Researcher: How can a binder cover exposed greasy side chains while also satisfying the charges and backbone groups of a neighbouring loop? This site on serine acetyltransferase from Gammaproteobacteria poses that problem.

The target is: MTYQRPTRYFNAVSLYRCYRGDPGTGFTPLRKFAEALNYFLFNCSIPAACVIGDRTYCSHRGMSVVIHPQSVIGDDCVIGTCVTLGGRGKGMEGAPRIGNNVYIATGAKILGPVSIGDNAVIGANSVVLHDVAANQTVVGIPATPLPAQPRDSSEMAA

The starting helical minibinder is: SEREELKRAIREFFRRVESEFDRILRRLERELRENSGDSRRYREYASEYRAQAENYRRYQRIKRKIERILLGD

Structure prediction before any mutation:
């Protein structure tokens, strides 16, 4: 783990857990109402239909997070502010599939039917257009793997 | 009726949200008690408690408006 994780408190994902559900289950008007409440309370767009695993949360309560309804996010992830999990349009149908223990730094955009492997780190303000391997750190626009480098306290001290 | 079913569902949703807030606030209250002798940790938990309490009050204001407009309460 490259980063000390932000403390988890009641956040946009906490509220999402109160209204999440499979398509066709529960009340559609209730679901839309609950999504609007999340928008007003935490300034996010997190649809009931997306899948977010256990202990995954948004830092800074979820400010400006937008998640595509077909997104799948595993367990133990951190979602930074201003993160977008989105589509890429016709010919690139689908949404991101995020593994477990993934750190998605502030401002990252993960777009289209890409897979993000377990323990990956997605750099701040990066634009991810291709699959990311497990344990990989990617940065930049478009995002590319960082060269192998120490991921320890020296990085934080610099 | 369908309208009464929706009203019950919205009230149940509010109960779930309030349960989650209560769980968080109770935890923070315990941390404050358990860390009263550690001024740094106490200040950190106190700051977070105030933030979550404010967030709950904001939720309550929104909920009351919704109850009046949509539920007729």
């Amino acid at each position: 783990m490259t980063y000390q994780r932000p403390t988890r408190y009641f956040n946009a994902v906490s509220l999402y857990r109160c209204y999440r559900g499979d398509p066709g289950t529960g009340f559609t008007p209730l679901r839309k109402f609950a999504e609007a409440l999340n928008y007003f309370l935490f300034n996010c767009s997190i649809p009931a239909a997306c899948v977010i695993g256990d202990r995954t949360y948004c830092s800074h309560r979820g400010m400006s997070v937008v998640i595509h309804p077909q997104s799948v996010i595993g367990d133990d992830c951190v979602i930074g502010t201003c993160v977008t999990l989105g589509g890429r349009g016709k010919g690139m149908e689908g949404a991101p599939r995020i593994g477990n223990n993934v750190y998605i730094a502030t401002g990252a955009k993960i777009l289209g039917p890409v897979s993000i492997g377990d323990n990956a780190v997605i750099g701040a303000n990066s634009v991810v257009l291709h699959d990311v391997a497990a344990n990989q750190t990617v940065v930049g626009i478009p995002a590319t793997p960082l060269p192998a480098q120490p991921r320890d306290s020296s990085e934080m001290a610099a | 009726s369908e309208r009464e079913e929706l009203k019950r569902a919205i009230r149940e949703f509010f109960r779930r949200v309030e349960s989650e807030f209560d769980r968080i606030l109770r935890r923070l209250e315990r941390e404050l008690r358990e860390n009263s002798g550690d001024s740094r940790r106490y200040r950190e938990y106190a700051s977070e408690y105030r933030a979550q309490a404010e967030n709950y009050r904001r939720y309550q204001r929104i909920k009351r408006k919704i109850e009046r407009i949509l539920l007729g309460d």

Modeller: Every structure and binding effect here is computed rather than measured. I mark the target's residues as such; all others are the binder's.

Researcher: E2 has no steady partner, E5 rests on target F27, and R58 hydrogen-bonds to the backbone of target F40 and L41. Is E2K/E5V/R58L likely to gain or lose affinity?

Modeller: Likely to lose it. No reliable binding pose emerges. Leucine cannot make arginine's side-chain hydrogen bonds, which may contribute.

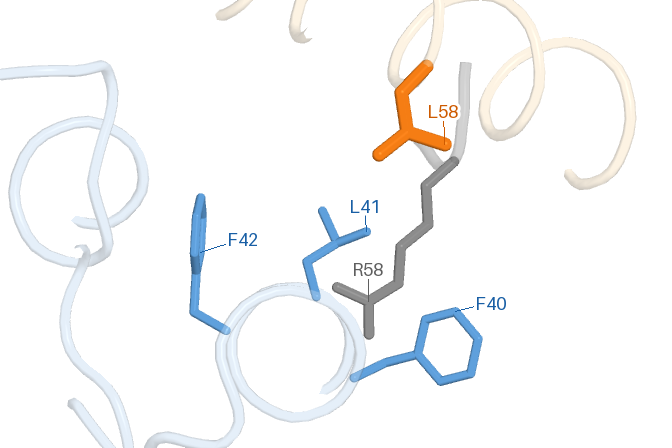
R58L beside target F40, L41 and F42, with the old side chain gray, the new one orange and target residues blue. Each close-up shows one of several predicted models, with close polar atoms joined by dashes; the description keeps to bonds found in a majority of the models.

Researcher: E20 and F21 contact target F10, and E48 contacts target Y9. Gain, loss or no change from E20V/F21L/E48I?

Modeller: A predicted loss, with the binder's placement uncertain. Offering aliphatic side chains to these rings apparently isn't enough.

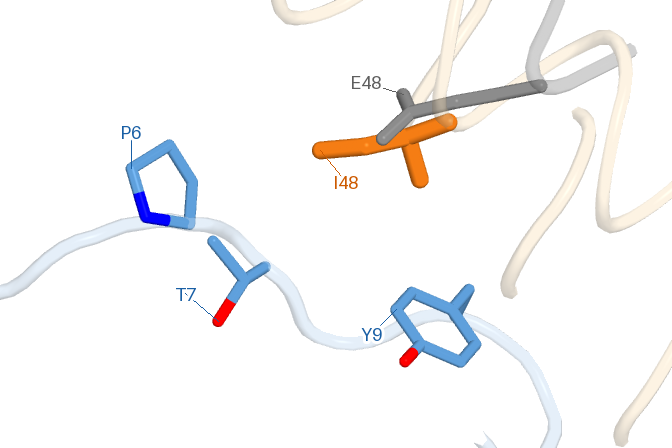
E48I beside target P6, T7 and Y9.

Researcher: L28 makes no lasting contact. Tell me whether L28N affects binding.

Modeller: It seems to: predicted binding improves, making this the running best. N28 hydrogen-bonds to target R8's backbone, which leucine's side chain cannot do. That probably settles the loop, since E31 gains a salt bridge to target R8 and R27 bonds to target T7's backbone, although R58 lets go of target L41.

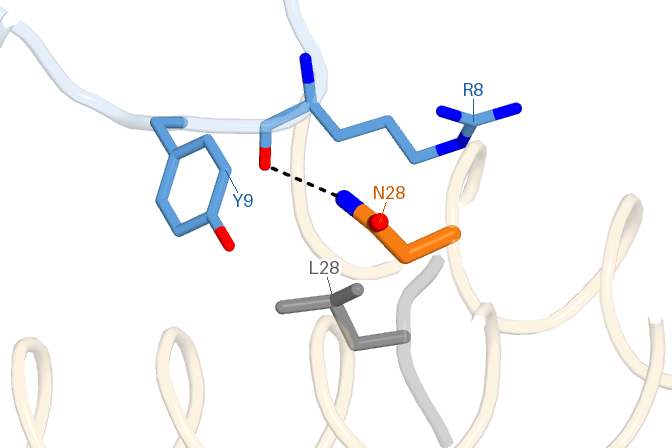
L28N beside target R8 and Y9.

Researcher: F21 and I24 both meet target F10, and I24 also meets target Y9. Assess F21L/I24V.

Modeller: Likely to lose a great deal of affinity. No dependable pose is found; shrinking both side chains may leave those rings poorly covered.

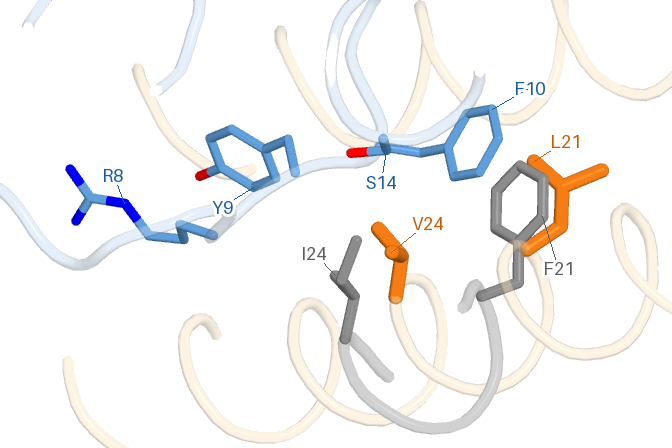
I24V and F21L beside target Y9 and F10.

Researcher: Binder E5 now only grazes target F27, and A51 has no steady contact. Gain, loss or no change from E5R/A51G?

Modeller: A predicted gain, and both swaps stay. Binder R5 lies against target F27, perhaps because arginine suits an aromatic face, while G51 brushes target Y9. L6 also reaches target P29, and I10 and F14 reach target F33. Neither swap can take sole credit.

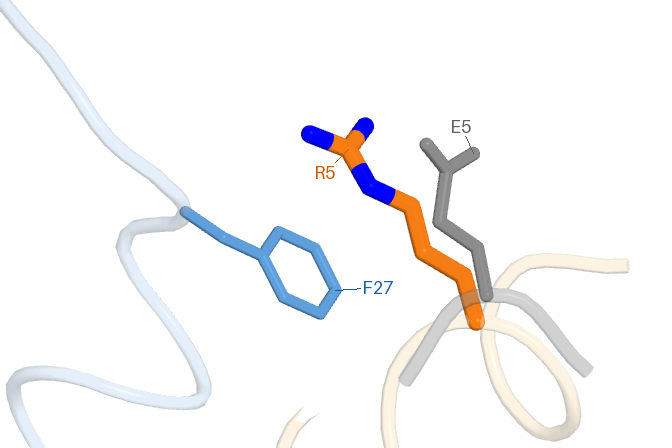
E5R beside target F27.

Researcher: F13 sits among target L15, C18, Y19, L30, F33, A34 and L37; E44 lacks a regular partner. Does F13L/E44Q affect binding?

Modeller: It seems to: modelled binding improves, so both carry forward. L13 keeps target C18, L30, F33 and A34, Q44 skims target R5, and E2 gains target F27. Leucine may fit this hydrophobic patch more comfortably despite touching less.

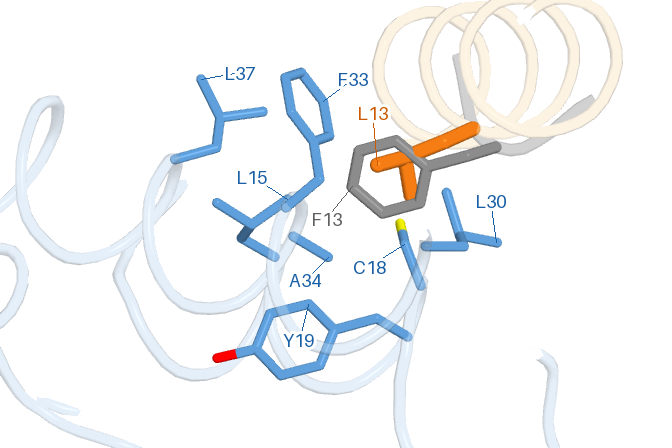
F13L among target C18, L30, F33 and A34.

Researcher: I24 covers target Y9 and F10, while E48 forms salt bridges with target R5 and R8. Is I24L/E48Y likely to gain or lose affinity?

Modeller: Likely to lose heavily. L24 drops target Y9, and Y48 lies on target R8 and Y9 without the salt bridges. Losing that charge pairing is a plausible cost.

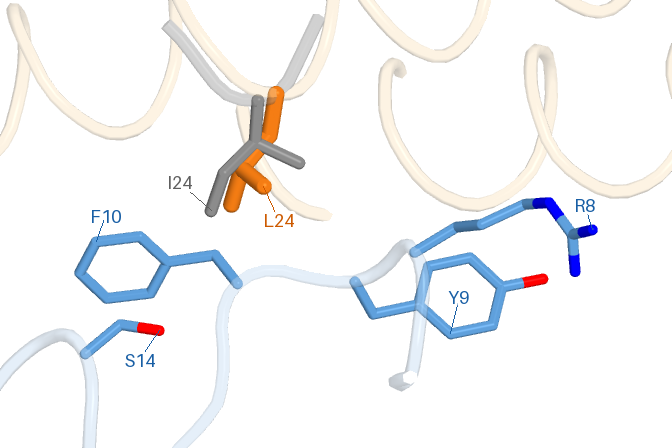
I24L beside target Y9 and F10.

Researcher: E2 touches target F27, and R58 bonds to the backbone of target F40 and L41. Gain, loss or no change from E2Y/R58F?

Modeller: A computed loss. Y2 meets target P29 instead, and F58 scarcely reaches target L41. As with R58L, the missing hydrogen bonds may matter, though both variants also change position 2.

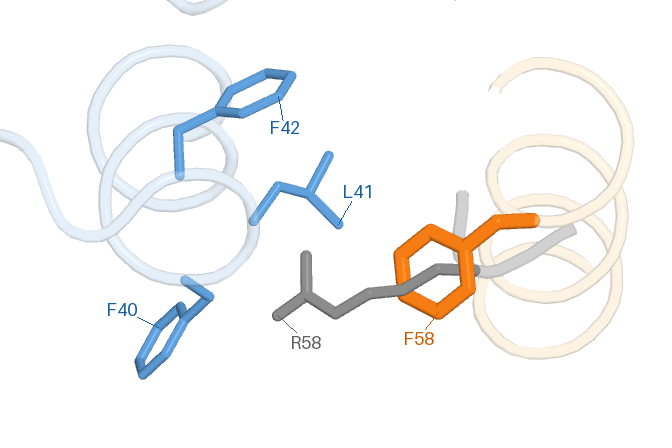
R58F beside target F40, L41 and F42.

Researcher: R16 hydrogen-bonds to target C18's backbone, and Y45 to target R8. Tell me whether R16T/Y45S affects binding.

Modeller: It seems to: predicted binding weakens. T16 still touches target C18, but both bonds vanish, probably because the new side chains are too short. N28's hydrogen bond and E31's salt bridge to target R8 go too.

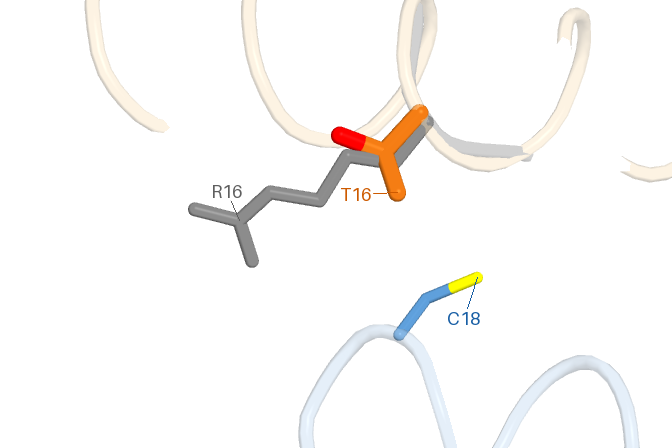
R16T beside target C18.

Researcher: Q52 and N55 bond to target F10's backbone, and Q52 touches target Y9. Assess Q52Y/N55W.

Modeller: Likely neither gain nor loss; predicted affinity holds, and the running best stands. Y52 covers target Y9 and F10, while W55 meets target F10, L41 and F42 and bonds to target L41's backbone. These contacts may merely repay the lost bonds.

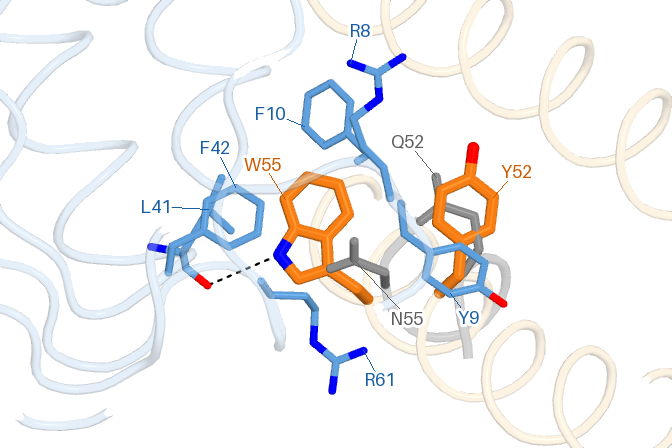
N55W and Q52Y beside target Y9, F10, L41 and F42.

Researcher: I66 leans on target F33. Gain, loss or no change from I66Y?

Modeller: A predicted loss. Tyrosine touches the same residue, so the contacts don't explain it.

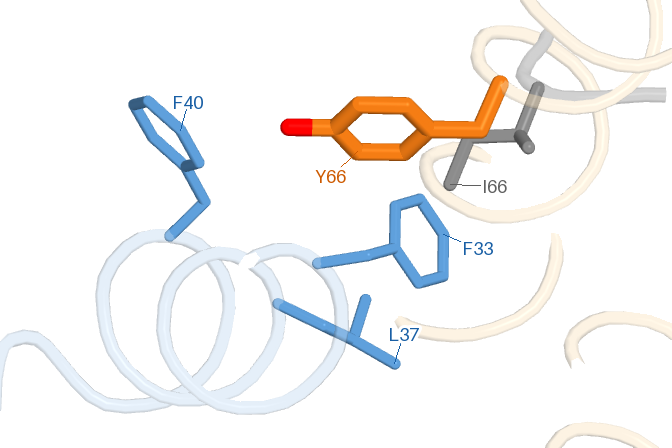
I66Y beside target F33, L37 and F40.

Researcher: A9 contacts target F27 and L30, I24 covers target Y9 and F10, and N55 bonds to target F10's backbone. Does A9G/I24F/N55T affect binding?

Modeller: It seems to: computed binding improves, giving a new running best. F24 spans target T7 through F10 and S14, T55 meets target F42, and G9 only grazes target L30. The ring's wider reach may help, though its effect isn't isolated.

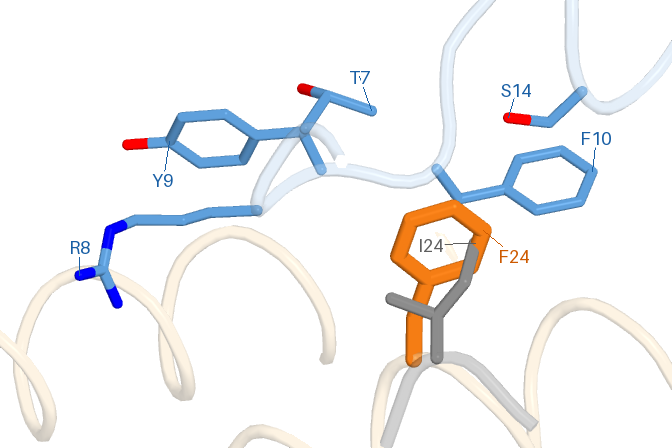
I24F beside target T7, R8, Y9, F10 and S14.

Researcher: G9 hardly reaches target L30, and E31 pairs with target R8. Is G9Y/E31N likely to gain or lose affinity?

Modeller: Likely to lose it. The new tyrosine reaches target D22, T25 and L30, but L6 and F14 lose contacts, suggesting crowding. Neutral N31 also gives up the salt bridge.

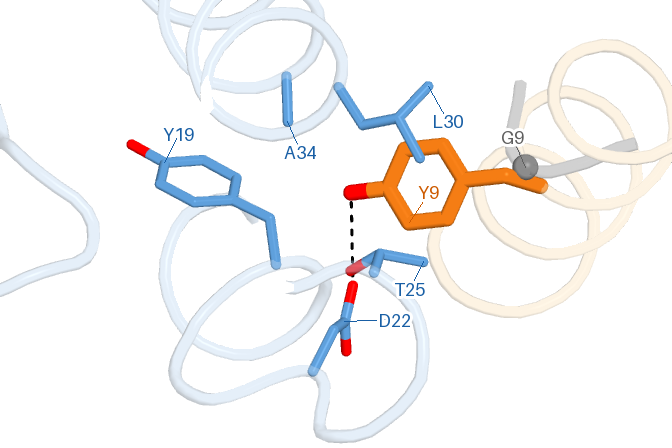
G9Y beside target D22, T25 and L30.

Researcher: E31 pairs with target R8, and S47 has no steady contact. Q52 touches target Y9 and bonds to the backbone of target R8 and F10. Gain, loss or no change from E31D/S47R/Q52N?

Modeller: A predicted gain, and all three stay. D31 and N52 preserve those interactions, R47 brushes target Y9, and Y45 loses its hold on target R8. Shorter side chains may make the same bonds with less flexibility to surrender, but the contacts alone don't explain the gain.

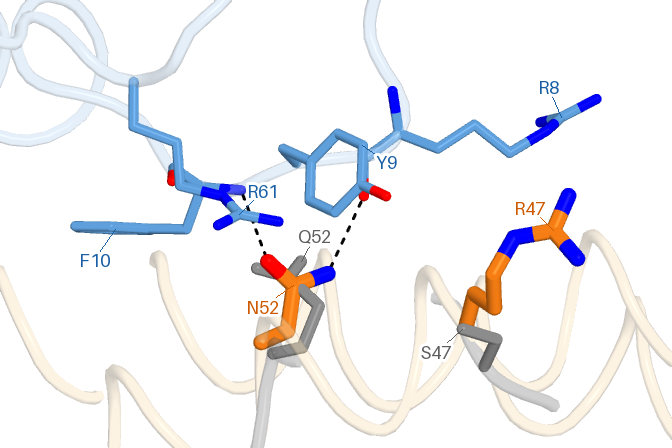
Q52N and S47R beside target R8, Y9 and F10.

Researcher: R27 lies against the like-charged target R8, which Y45 just skims. Tell me whether R27E/Y45H affects binding.

Modeller: It doesn't appear to in the predictions, so neither swap is kept. E27 forms a salt bridge with target R8, and H45 grazes target R5. The cost of shedding water may offset the new pairing.

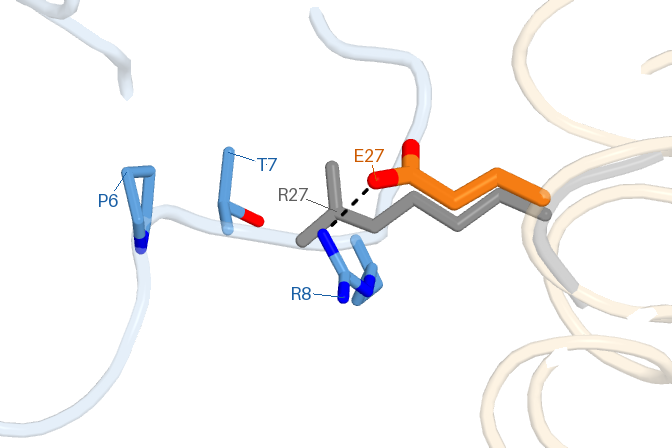
R27E beside target P6, T7 and R8.

Researcher: E20 touches target F10, F24 covers target R8 through F10 and S14, and R27 adjoins target R8. Assess E20A/F24L/R27E.

Modeller: Affinity is expected to hold, and the running best is unchanged. A20 makes only glancing contacts, L24 loses just target S14, and E27 touches target R8 without a salt bridge. Leucine seems tolerable here, perhaps because it keeps target Y9, unlike in I24L/E48Y.

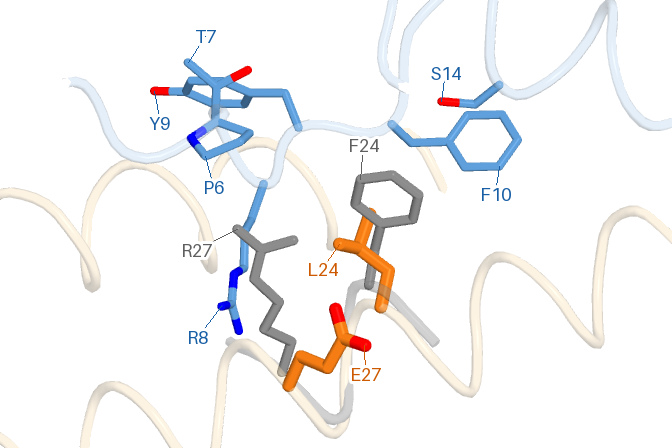
F24L and R27E beside target R8, Y9, F10 and S14.

Researcher: Which design comes out best overall?

Modeller: The one carrying E5R/A9G/F13L/I24F/L28N/E31D/E44Q/S47R/A51G/Q52N/N55T, predicted to bind far better than the start.

Its sequence is: SERERLKRGIRELFRRVESEFDRFLRRNERDLRENSGDSRRYRQYAREYRGNAETYRRYQRIKRKIERILLGD

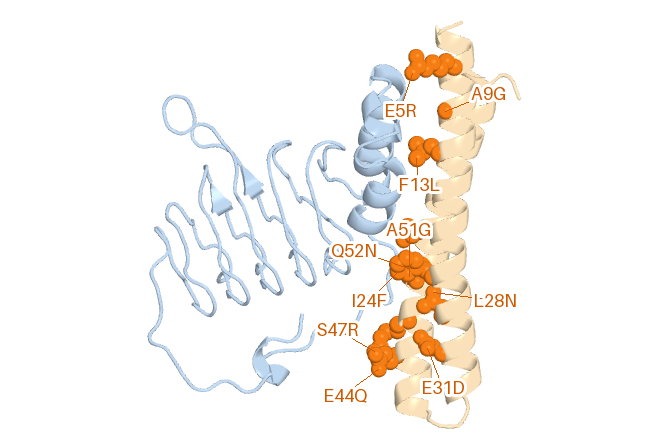
The whole final complex, with the target pale blue, the binder pale orange and side chains that differ from the start as orange spheres.

Researcher: What does this target want from a binder?

Modeller: Against its helices, the predictions favor hydrophobic side chains: L6 on target P29 and L30, and I10, L13, F14 and I66 around target F33. Long arginines flank them, with binder R5 on target F27, and R16 and R58 bonding to the backbone at target C18 and L41.

Along the loop, they favor F21 on target F10, a large hydrophobe at 24 covering target Y9 and F10, acids at 31 and 48 for target R8 and R5, and a backbone-binding amide at 52. L28N is the only swap to help in isolation, although N28 holds no steady contact in the final complex.

They disfavor tyrosine at 66 and variants that shrink 21, put bulk at 9, or strip the polar bonds from 16, 31, 48 or 58. Except at 66, those warnings come from combined swaps, so the blame on any one position is tentative.